Tuning a minibinder against a Phd/YefM family antitoxin

The target is a type II toxin-antitoxin system Phd/YefM family antitoxin from Parvibaculum sp., or possibly one domain of it: MGNRILSGRSASITELKANPSRVVREADGPVAILNRNTPEFYCIPTEDYEALLRRIDELELAEIARQRLADGEKPLKTSIEKLKAEYGLSS

The starting design is a minibinder of 91 residues: QSSGLFSKEVKLPDGKLRYTYLIVGDPKALKKALKLASPRLRSSSVFANVYRGTLVLEFEVPEDSEESKKMMKEGVEAIIEIYRLYKELAQ

Backbone model:
Amino acid sequence: MGNRILSGRSASITELKANPSRVVREADGPVAILNRNTPEFYCIPTEDYEALLRRIDELELAEIARQRLADGEKPLKTSIEKLKAEYGLSS
Amino acid sequence: QSSGLFSKEVKLPDGKLRYTYLIVGDPKALKKALKLASPRLRSSSVFANVYRGTLVLEFEVPEDSEESKKMMKEGVEAIIEIYRLYKELAQ
Repeated sequence: MGNRILSGRSASITELKANPSRVVREADGPVAILNRNTPEFYCIPTEDYEALLRRIDELELAEIARQRLADGEKPLKTSIEKLKAEYGLSS
Repeated sequence: QSSGLFSKEVKLPDGKLRYTYLIVGDPKALKKALKLASPRLRSSSVFANVYRGTLVLEFEVPEDSEESKKMMKEGVEAIIEIYRLYKELAQ
């Protein structure tokens, strides 16, 4: 399941034009910006947007991990000692 | 999948080798281990991240050269360090 973005708050375009920073700063999450009672776009606090992108990155990286486990040959269990011996590493 | 350290290598069509290392275990400990080891991951060709209890570290090396030997050593040393840190953190 991807990230769910829910607007717990809305504001008119007029309210946004009057004080954009206040509209976003006072939000508890994304703010739906309404034009004639229809959401036209969302304003998202910077921290929330960045957290959303990190969550998307995490999901994409999980898919890579699944693909590596599913690709043809099965990963082989190993150990630190086996890796050191195989590649000539000390201690 | 059972917990532990796993490895996989794949020869790519262009002749390079792709090495994938997996650590399966506790997600919080894996994330912390990766964070503590991150300053040592200097090559832009090394992929490392964690999702749901699997840490994936992956890199590709060109055919026989002094540079590929160096990349291999650095990649293997990185996964060994991450796994040692993980084992300490997971106790």

The site has three parts: a helix carrying Leu61, Ile64 and Arg68, an extended stretch from Pro75 to Ser79, and a short helix and tail carrying Ile80, Leu83, Tyr87 and Leu89. The binder's sheet covers the first part, its first strand pairs with the second, and its second helix meets the third. All structures and outcomes here are predictions from a structural model, plausible but unverified by experiment.

Mutations are always in the binder, while three-letter names denote target residues unless marked otherwise. Each mutant is made from, and compared with, the best design so far, called the template.

The first mutant changes leucine 5 to valine, phenylalanine 6 to alanine, glutamate 9 to leucine and isoleucine 80 to valine. On the first strand, the leucine pairs with Thr78, the phenylalanine covers Pro75 through Lys77, and the glutamate grazes Glu73 and Tyr87. The helical isoleucine meets Ile80 and Leu83. The combination is predicted to be damaging, and no reliable binding arrangement emerges. Three nonpolar side chains shrink, so lost packing is a plausible cause.

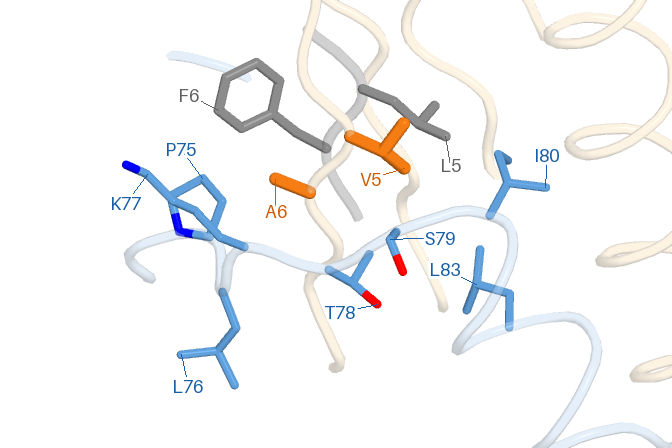
Leucine 5 to valine and phenylalanine 6 to alanine, with old side chains gray, new ones orange and target residues, including Pro75 through Ile80, blue. Dashes in these pictures mark polar contacts in a single prediction; the text counts only contacts that most of the models share.

Next come leucine 5 to lysine, tyrosine 19 to phenylalanine and lysine 73 to asparagine. The leucine rests on Thr78 and Ser79, the tyrosine brushes Tyr87, and the lysine lies against Leu89. The predicted effect is damaging, with the binder's placement uncertain. A charge may fit poorly at position 5, although that mutation is not isolated.

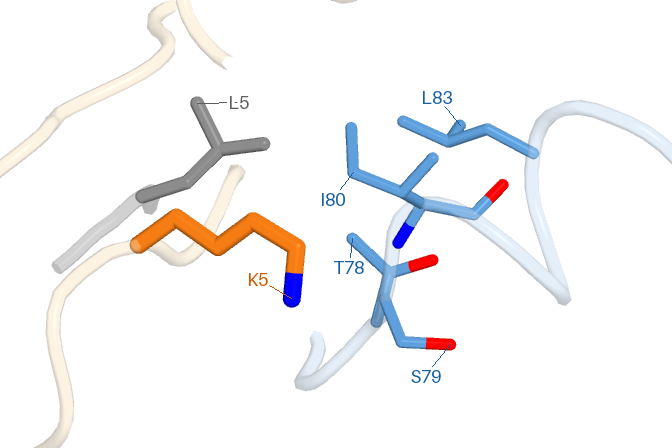
Leucine 5 to lysine, beside target Thr78, Ser79, Ile80 and Leu83.

Valine 46 to alanine and asparagine 49 to aspartate, on the third strand, accompany arginine 84 to threonine in the second helix. The valine has no lasting contact, the asparagine touches Leu61, and the arginine meets Ile80 and the Ser91 backbone while sitting near Lys84. This mutant is predicted to be advantageous and becomes the template. Binder Asp49 rests on Ala62, binder Leu5 reaches Ile80, and binder Tyr21 hydrogen-bonds to Tyr87. The threonine only grazes Ile80, but relief of repulsion from Lys84 may contribute.

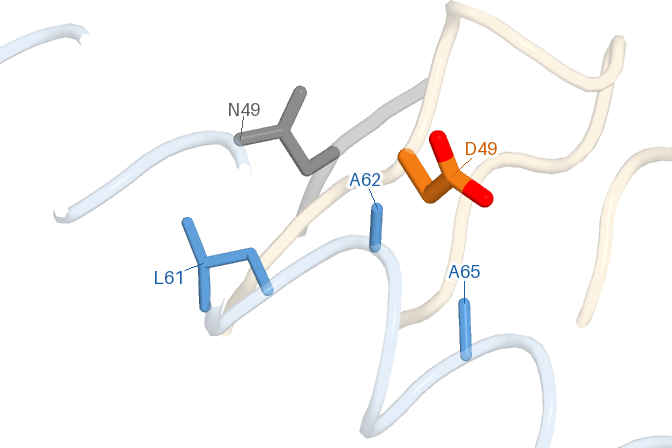
Asparagine 49 to aspartate, with target Leu61, Ala62 and Ala65.

Now take phenylalanine 6 to glutamate, phenylalanine 47 to tyrosine and threonine 84 to arginine. The first ring covers Pro75 through Lys77, the second covers Leu61 and Ile64, and the threonine skims Ile80. Together they are predicted to be severely damaging. No dependable complex is available to show whether the lost ring, added hydroxyl or altered charges matter most.

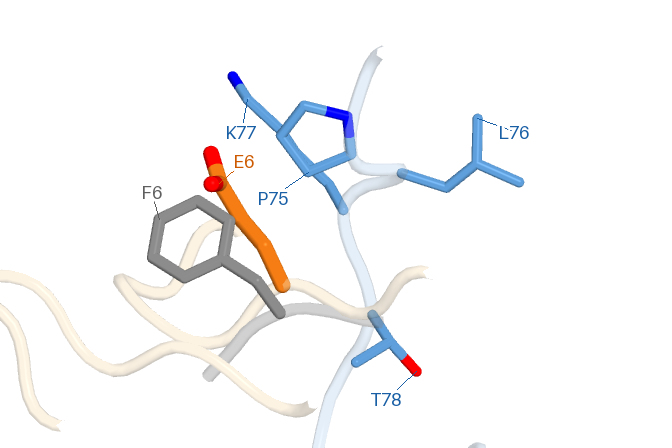
Phenylalanine 6 to glutamate, along target Pro75 through Thr78.

Phenylalanine 47 to tyrosine, alanine 48 to proline and aspartate 49 to asparagine alter neighbors on the third strand. These respectively cover Leu61 and Ile64, brush Leu61, and touch Ala62. The mutations are predicted to be tolerated, with no clear gain, so the template stays. The tyrosine keeps both partners, while the other two make no lasting contact. There appears to be room for a hydroxyl at position 47.

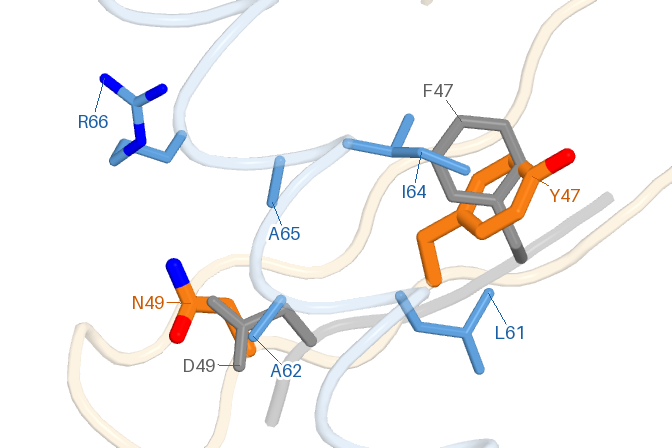
Phenylalanine 47 to tyrosine and aspartate 49 to asparagine, facing target Leu61, Ala62 and Ile64.

In the second helix, glutamate 77 to leucine joins tyrosine 83 to arginine and lysine 87 to arginine. The glutamate lies on Leu89 and the tyrosine on Ile80, which the lysine just reaches. This set is predicted to be damaging. Each position keeps its partner, but binder Leu5 loses Ile80. Arginine may cover a nonpolar surface less well than a ring, though the contacts explain little.

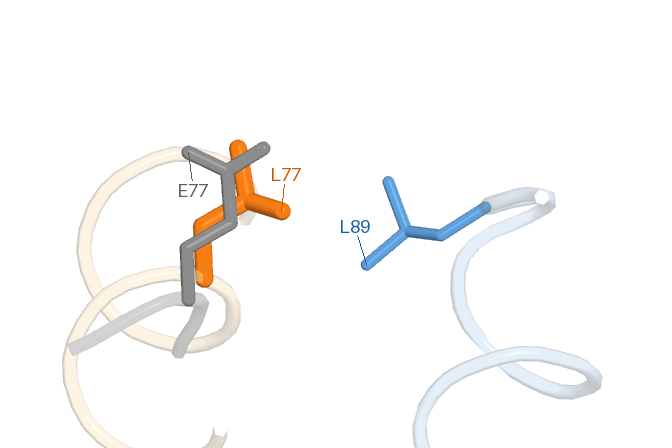
Glutamate 77 to leucine, next to target Leu89.

Another mutant combines leucine 5 to lysine, methionine 72 to proline and valine 76 to alanine. The leucine contacts Thr78, Ser79, Ile80 and Leu83, the methionine meets Tyr87, and the valine meets Leu83 and Tyr87. The prediction is strongly damaging, with no trustworthy placement. Proline may disrupt the second helix, while lysine and alanine probably weaken nonpolar packing around Leu83.

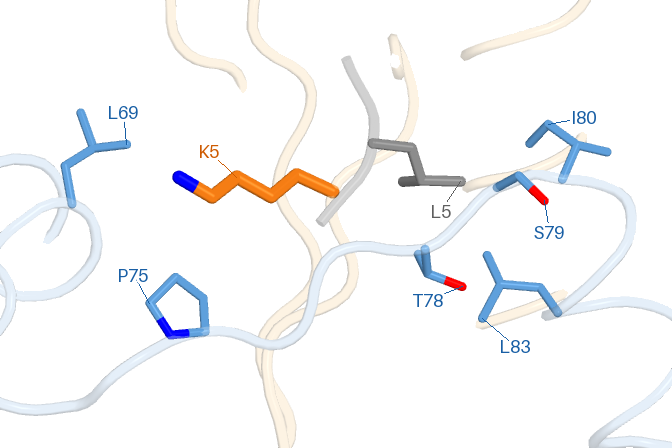
Leucine 5 to lysine, among target Thr78, Ser79, Ile80 and Leu83.

Consider aspartate 49 to glutamate, glutamate 77 to arginine and tyrosine 83 to phenylalanine, at positions touching Ala62, Leu89 and Ile80 respectively. They are predicted to be tolerated, about level with the template, and are not kept. Position 49 shifts to Leu61 and the others hold their partners, although binder Leu5 loses Ile80 and binder Tyr21 its hydrogen bond. Position 77 probably packs through its carbon chain, whatever its charge.

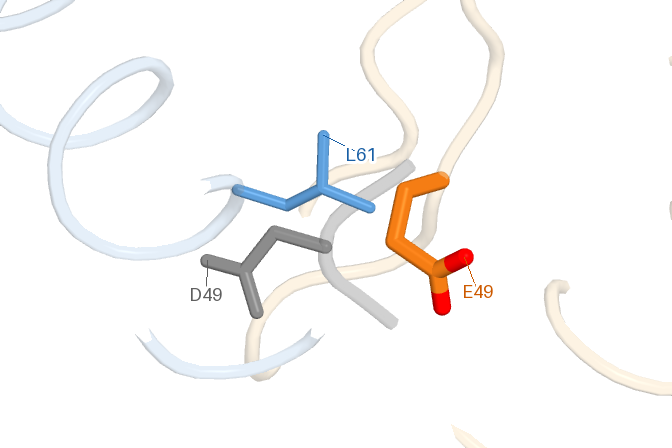
Aspartate 49 to glutamate, beside target Leu61.

Serine 3 to tryptophan, lysine 8 to tryptophan, arginine 52 to valine and tyrosine 83 to tryptophan come together. The serine grazes Lys77, the arginine lacks a stable partner, and the tyrosine covers Ile80. The lysine touches Pro75, forms a salt bridge with Asp71, and hydrogen-bonds to the backbones of Arg68, Asp71 and Glu73. The mutant is predicted to be severely damaging and cannot be placed reliably. One likely factor is that tryptophan cannot gather backbone oxygens as lysine's ammonium group does.

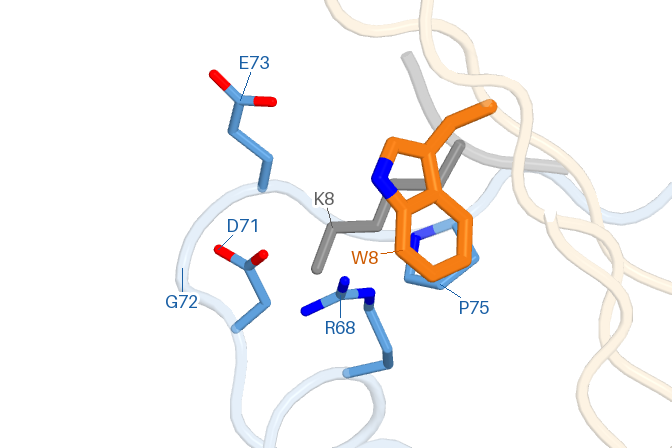
Lysine 8 to tryptophan, with target Arg68, Asp71, Glu73 and Pro75.

The next set is phenylalanine 6 to tyrosine, threonine 20 to tryptophan and valine 56 to glutamate. The ring lies along Pro75 through Lys77, the threonine brushes Arg68, and the valine sits on Ala65. A heavily damaging effect is predicted, leaving the complex unresolved. Crowding at position 20 or a buried charge at 56 seems a likelier cause than the added hydroxyl.

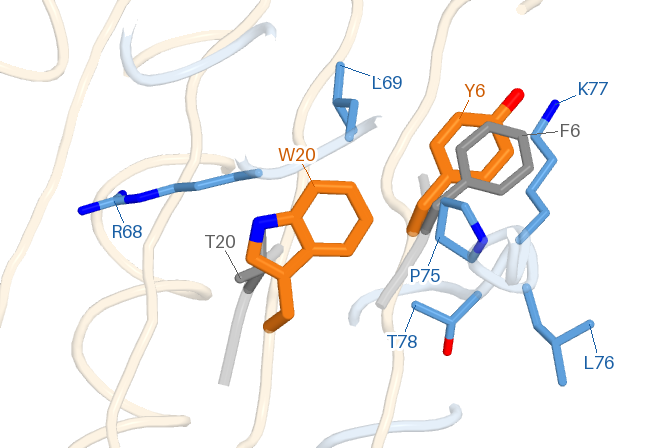
Phenylalanine 6 to tyrosine and threonine 20 to tryptophan, near target Arg68, Leu69 and Pro75 through Thr78.

Leucine 5 to lysine is also tried with arginine 18 to serine and tyrosine 51 to tryptophan. The leucine sits among Thr78, Ser79, Ile80 and Leu83, the arginine lies against Arg68 despite their like charges, and the tyrosine hydrogen-bonds to target Glu58. This is predicted to be very damaging, and no convincing arrangement results. Lysine at position 5 is again a suspect, but never appears alone.

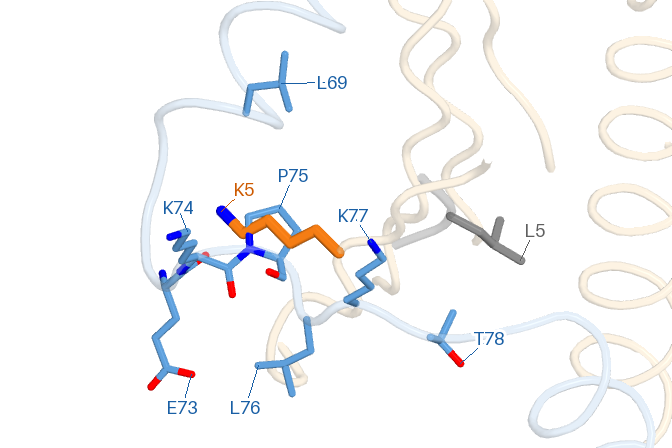
Leucine 5 to lysine, with target Leu69 and Glu73 through Thr78.

Serine 7 to valine, phenylalanine 47 to tyrosine and threonine 54 to phenylalanine all alter the sheet. The serine pairs with the Leu76 backbone, the ring covers Leu61 and Ile64, and the threonine touches Leu69. The model predicts a damaging result. The valine keeps the pairing and adds Thr78, and position 54 keeps Leu69. However, position 47 loses Leu61, binder Leu5 loses Ile80, and binder Tyr21 loses its hydrogen bond. Added bulk may shift the overall fit.

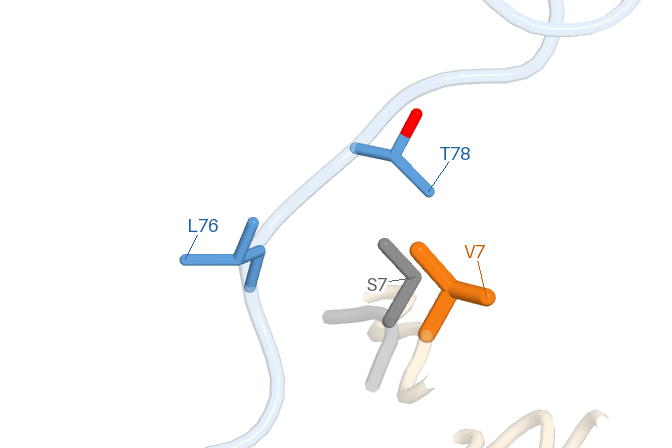
Serine 7 to valine, alongside target Leu76 and Thr78.

Then come leucine 5 to serine, phenylalanine 6 to tyrosine and glutamate 58 to lysine. The first two lie along the extended stretch, and the fourth-strand glutamate forms a salt bridge with Arg68. The trio is predicted to be severely damaging, with no clear binding mode. Plausibly, serine gives up nonpolar packing while lysine turns an attraction into a repulsion.

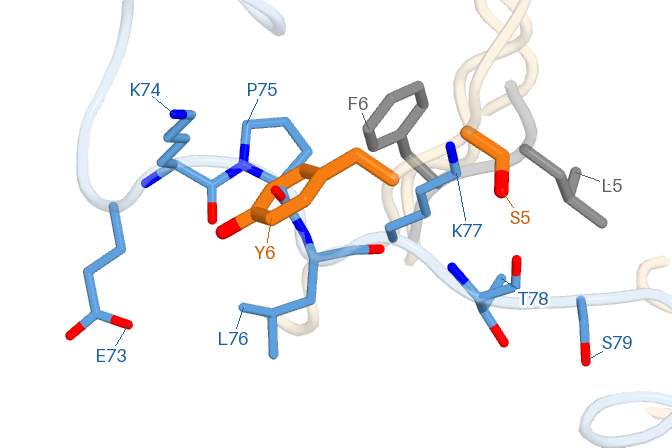
Phenylalanine 6 to tyrosine and leucine 5 to serine, along target Glu73 through Ser79.

Phenylalanine 6 to glutamate now accompanies tyrosine 21 to phenylalanine, phenylalanine 47 to tyrosine and alanine 48 to proline. Beforehand, position 6 covers Pro75 through Lys77, 21 meets Leu83 and Tyr87, 47 covers Leu61 and Ile64, and 48 grazes Leu61. The combination is predicted to be advantageous, and all four enter the template.

The glutamate keeps the old ring's partners, and binder Phe21 keeps only Leu83. Binder Tyr47 spans Ile64, Ala65 and Arg68, while the proline covers Leu61. Among other shifts, binder Lys8 gains a hydrogen bond to the Leu69 backbone and binder Lys31 a salt bridge with target Glu58. The same mutations at 6 and 47 appear in an earlier damaging mutant, so their effect probably depends on what accompanies them.

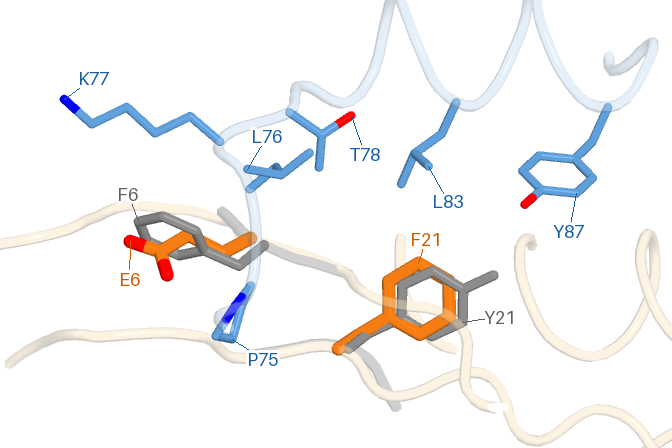
Phenylalanine 6 to glutamate and tyrosine 21 to phenylalanine, with target Pro75 through Thr78, Leu83 and Tyr87.

On the first strand, glutamate 6 to alanine joins lysine 8 to glutamine and valine 10 to leucine. The glutamate lines Pro75 through Lys77, the lysine bonds to the backbones of Arg68, Leu69, Asp71 and Glu73, and the valine skims Asp71. These mutations are predicted to be strongly damaging, and the binder's position becomes uncertain. Alanine offers little packing surface, and neutral glutamine probably suits the exposed carbonyls at the helix end less well.

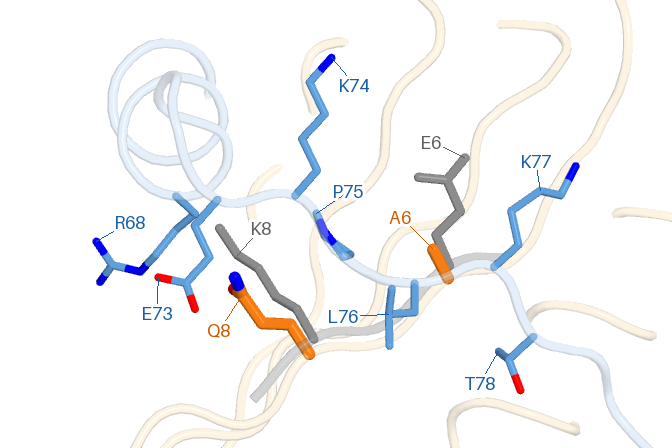
Lysine 8 to glutamine and glutamate 6 to alanine, near target Arg68 and Glu73 through Thr78.

Phenylalanine 21 to leucine, leucine 22 to lysine and methionine 72 to phenylalanine replace residues resting on Leu83, Leu69 and Tyr87 respectively. The predicted outcome is severely damaging. Positions 22 and 72 keep their partners and binder Leu5 regains target Ile80, but binder Leu21 hardly reaches Leu83, and binder Ile80 loses it. Poorer cover of Leu83 and a charge beside Leu69 are both plausible causes.

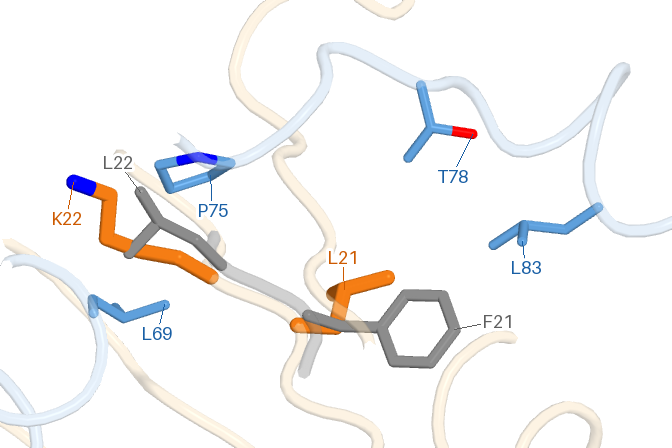
Leucine 22 to lysine and phenylalanine 21 to leucine, with target Leu69, Pro75, Thr78 and Leu83.

Take next glutamate 6 to isoleucine, tyrosine 19 to isoleucine and glutamate 58 to tryptophan. Position 6 lines Pro75 through Lys77, 19 brushes Tyr87, and 58 pairs its charge with Arg68. The mutant is predicted to be highly damaging and yields no credible complex. Trading that salt bridge for a bulky ring may be part of the reason.

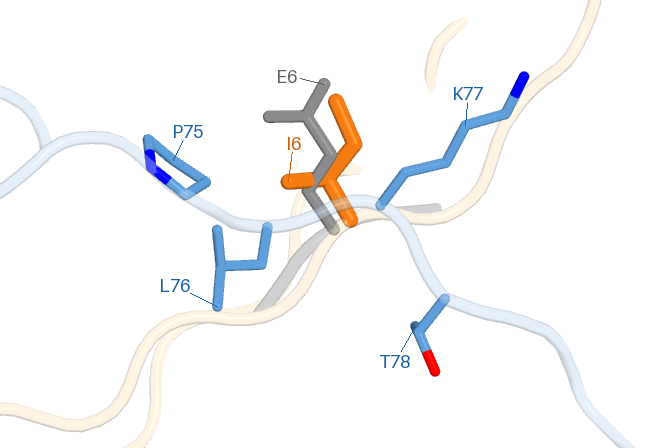
Glutamate 6 to isoleucine, beside target Pro75 through Thr78.

Glutamate 6 to tyrosine comes with tyrosine 51 to aspartate and methionine 72 to isoleucine. The glutamate lies on Pro75 through Lys77, the loop tyrosine on Leu59 and Ala62, and the methionine on Tyr87. This set is predicted to be advantageous and is kept. Positions 6 and 72 retain their partners, binder Asp51 forms a salt bridge with Arg55, and binder Ser2 and Ser3 gain hydrogen bonds to Lys77. These gains may outweigh the loss of binder Lys31's salt bridge and binder Arg52's contact with Arg66, along with binder Glu9's approach to the like-charged Glu86.

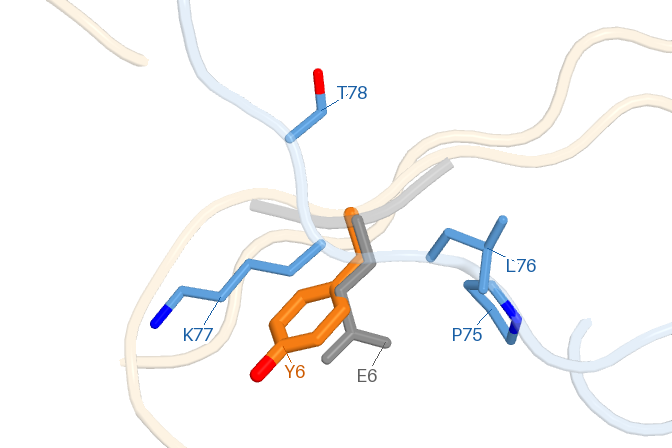
Glutamate 6 to tyrosine, beside target Pro75 through Thr78.

That mutant is the best design overall, predicted to be far better than the start, with moderate confidence in its interface: QSSGLYSKEVKLPDGKLRYTFLIVGDPKALKKALKLASPRLRSSSAYPDVDRGTLVLEFEVPEDSEESKKMIKEGVEAIIEIYTLYKELAQ

Its differences from the start are binder Tyr6, Phe21, Ala46, Tyr47, Pro48, Asp49, Asp51, Ile72 and Thr84, none tested alone.

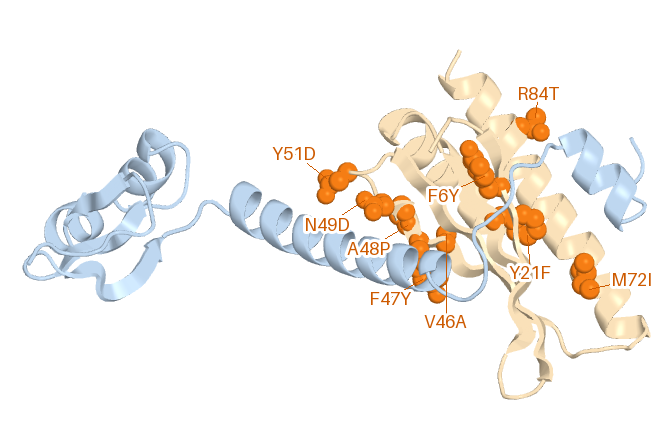
The final complex, with the target pale blue, the binder pale orange and side chains that differ from the start as orange spheres.

Along the target's extended stretch, the predictions favor a strand paired with Leu76 and Thr78, carrying leucine at position 5 for packing and lysine at 8 for the backbone oxygens. Position 6 can cover Pro75 through Lys77 with phenylalanine, tyrosine or glutamate, depending on context.

Against the target's Arg68 helix, they favor an aromatic ring at binder position 47, modest nonpolar side chains at 22 and 56, and acids at 58 and 51 to meet Arg68 and Arg55. Around the short helix and tail, they favor rings at binder positions 21 and 83 and nonpolar side chains at 72, 76 and 80.

Because the mutations come in groups, the warnings are inferences. The predictions disfavor replacing binder Leu5, Lys8 or Glu58, shrinking the side chains around target Leu83, putting charges against Ala65 or Leu69 from positions 56 and 22, and placing proline in the binder's second helix.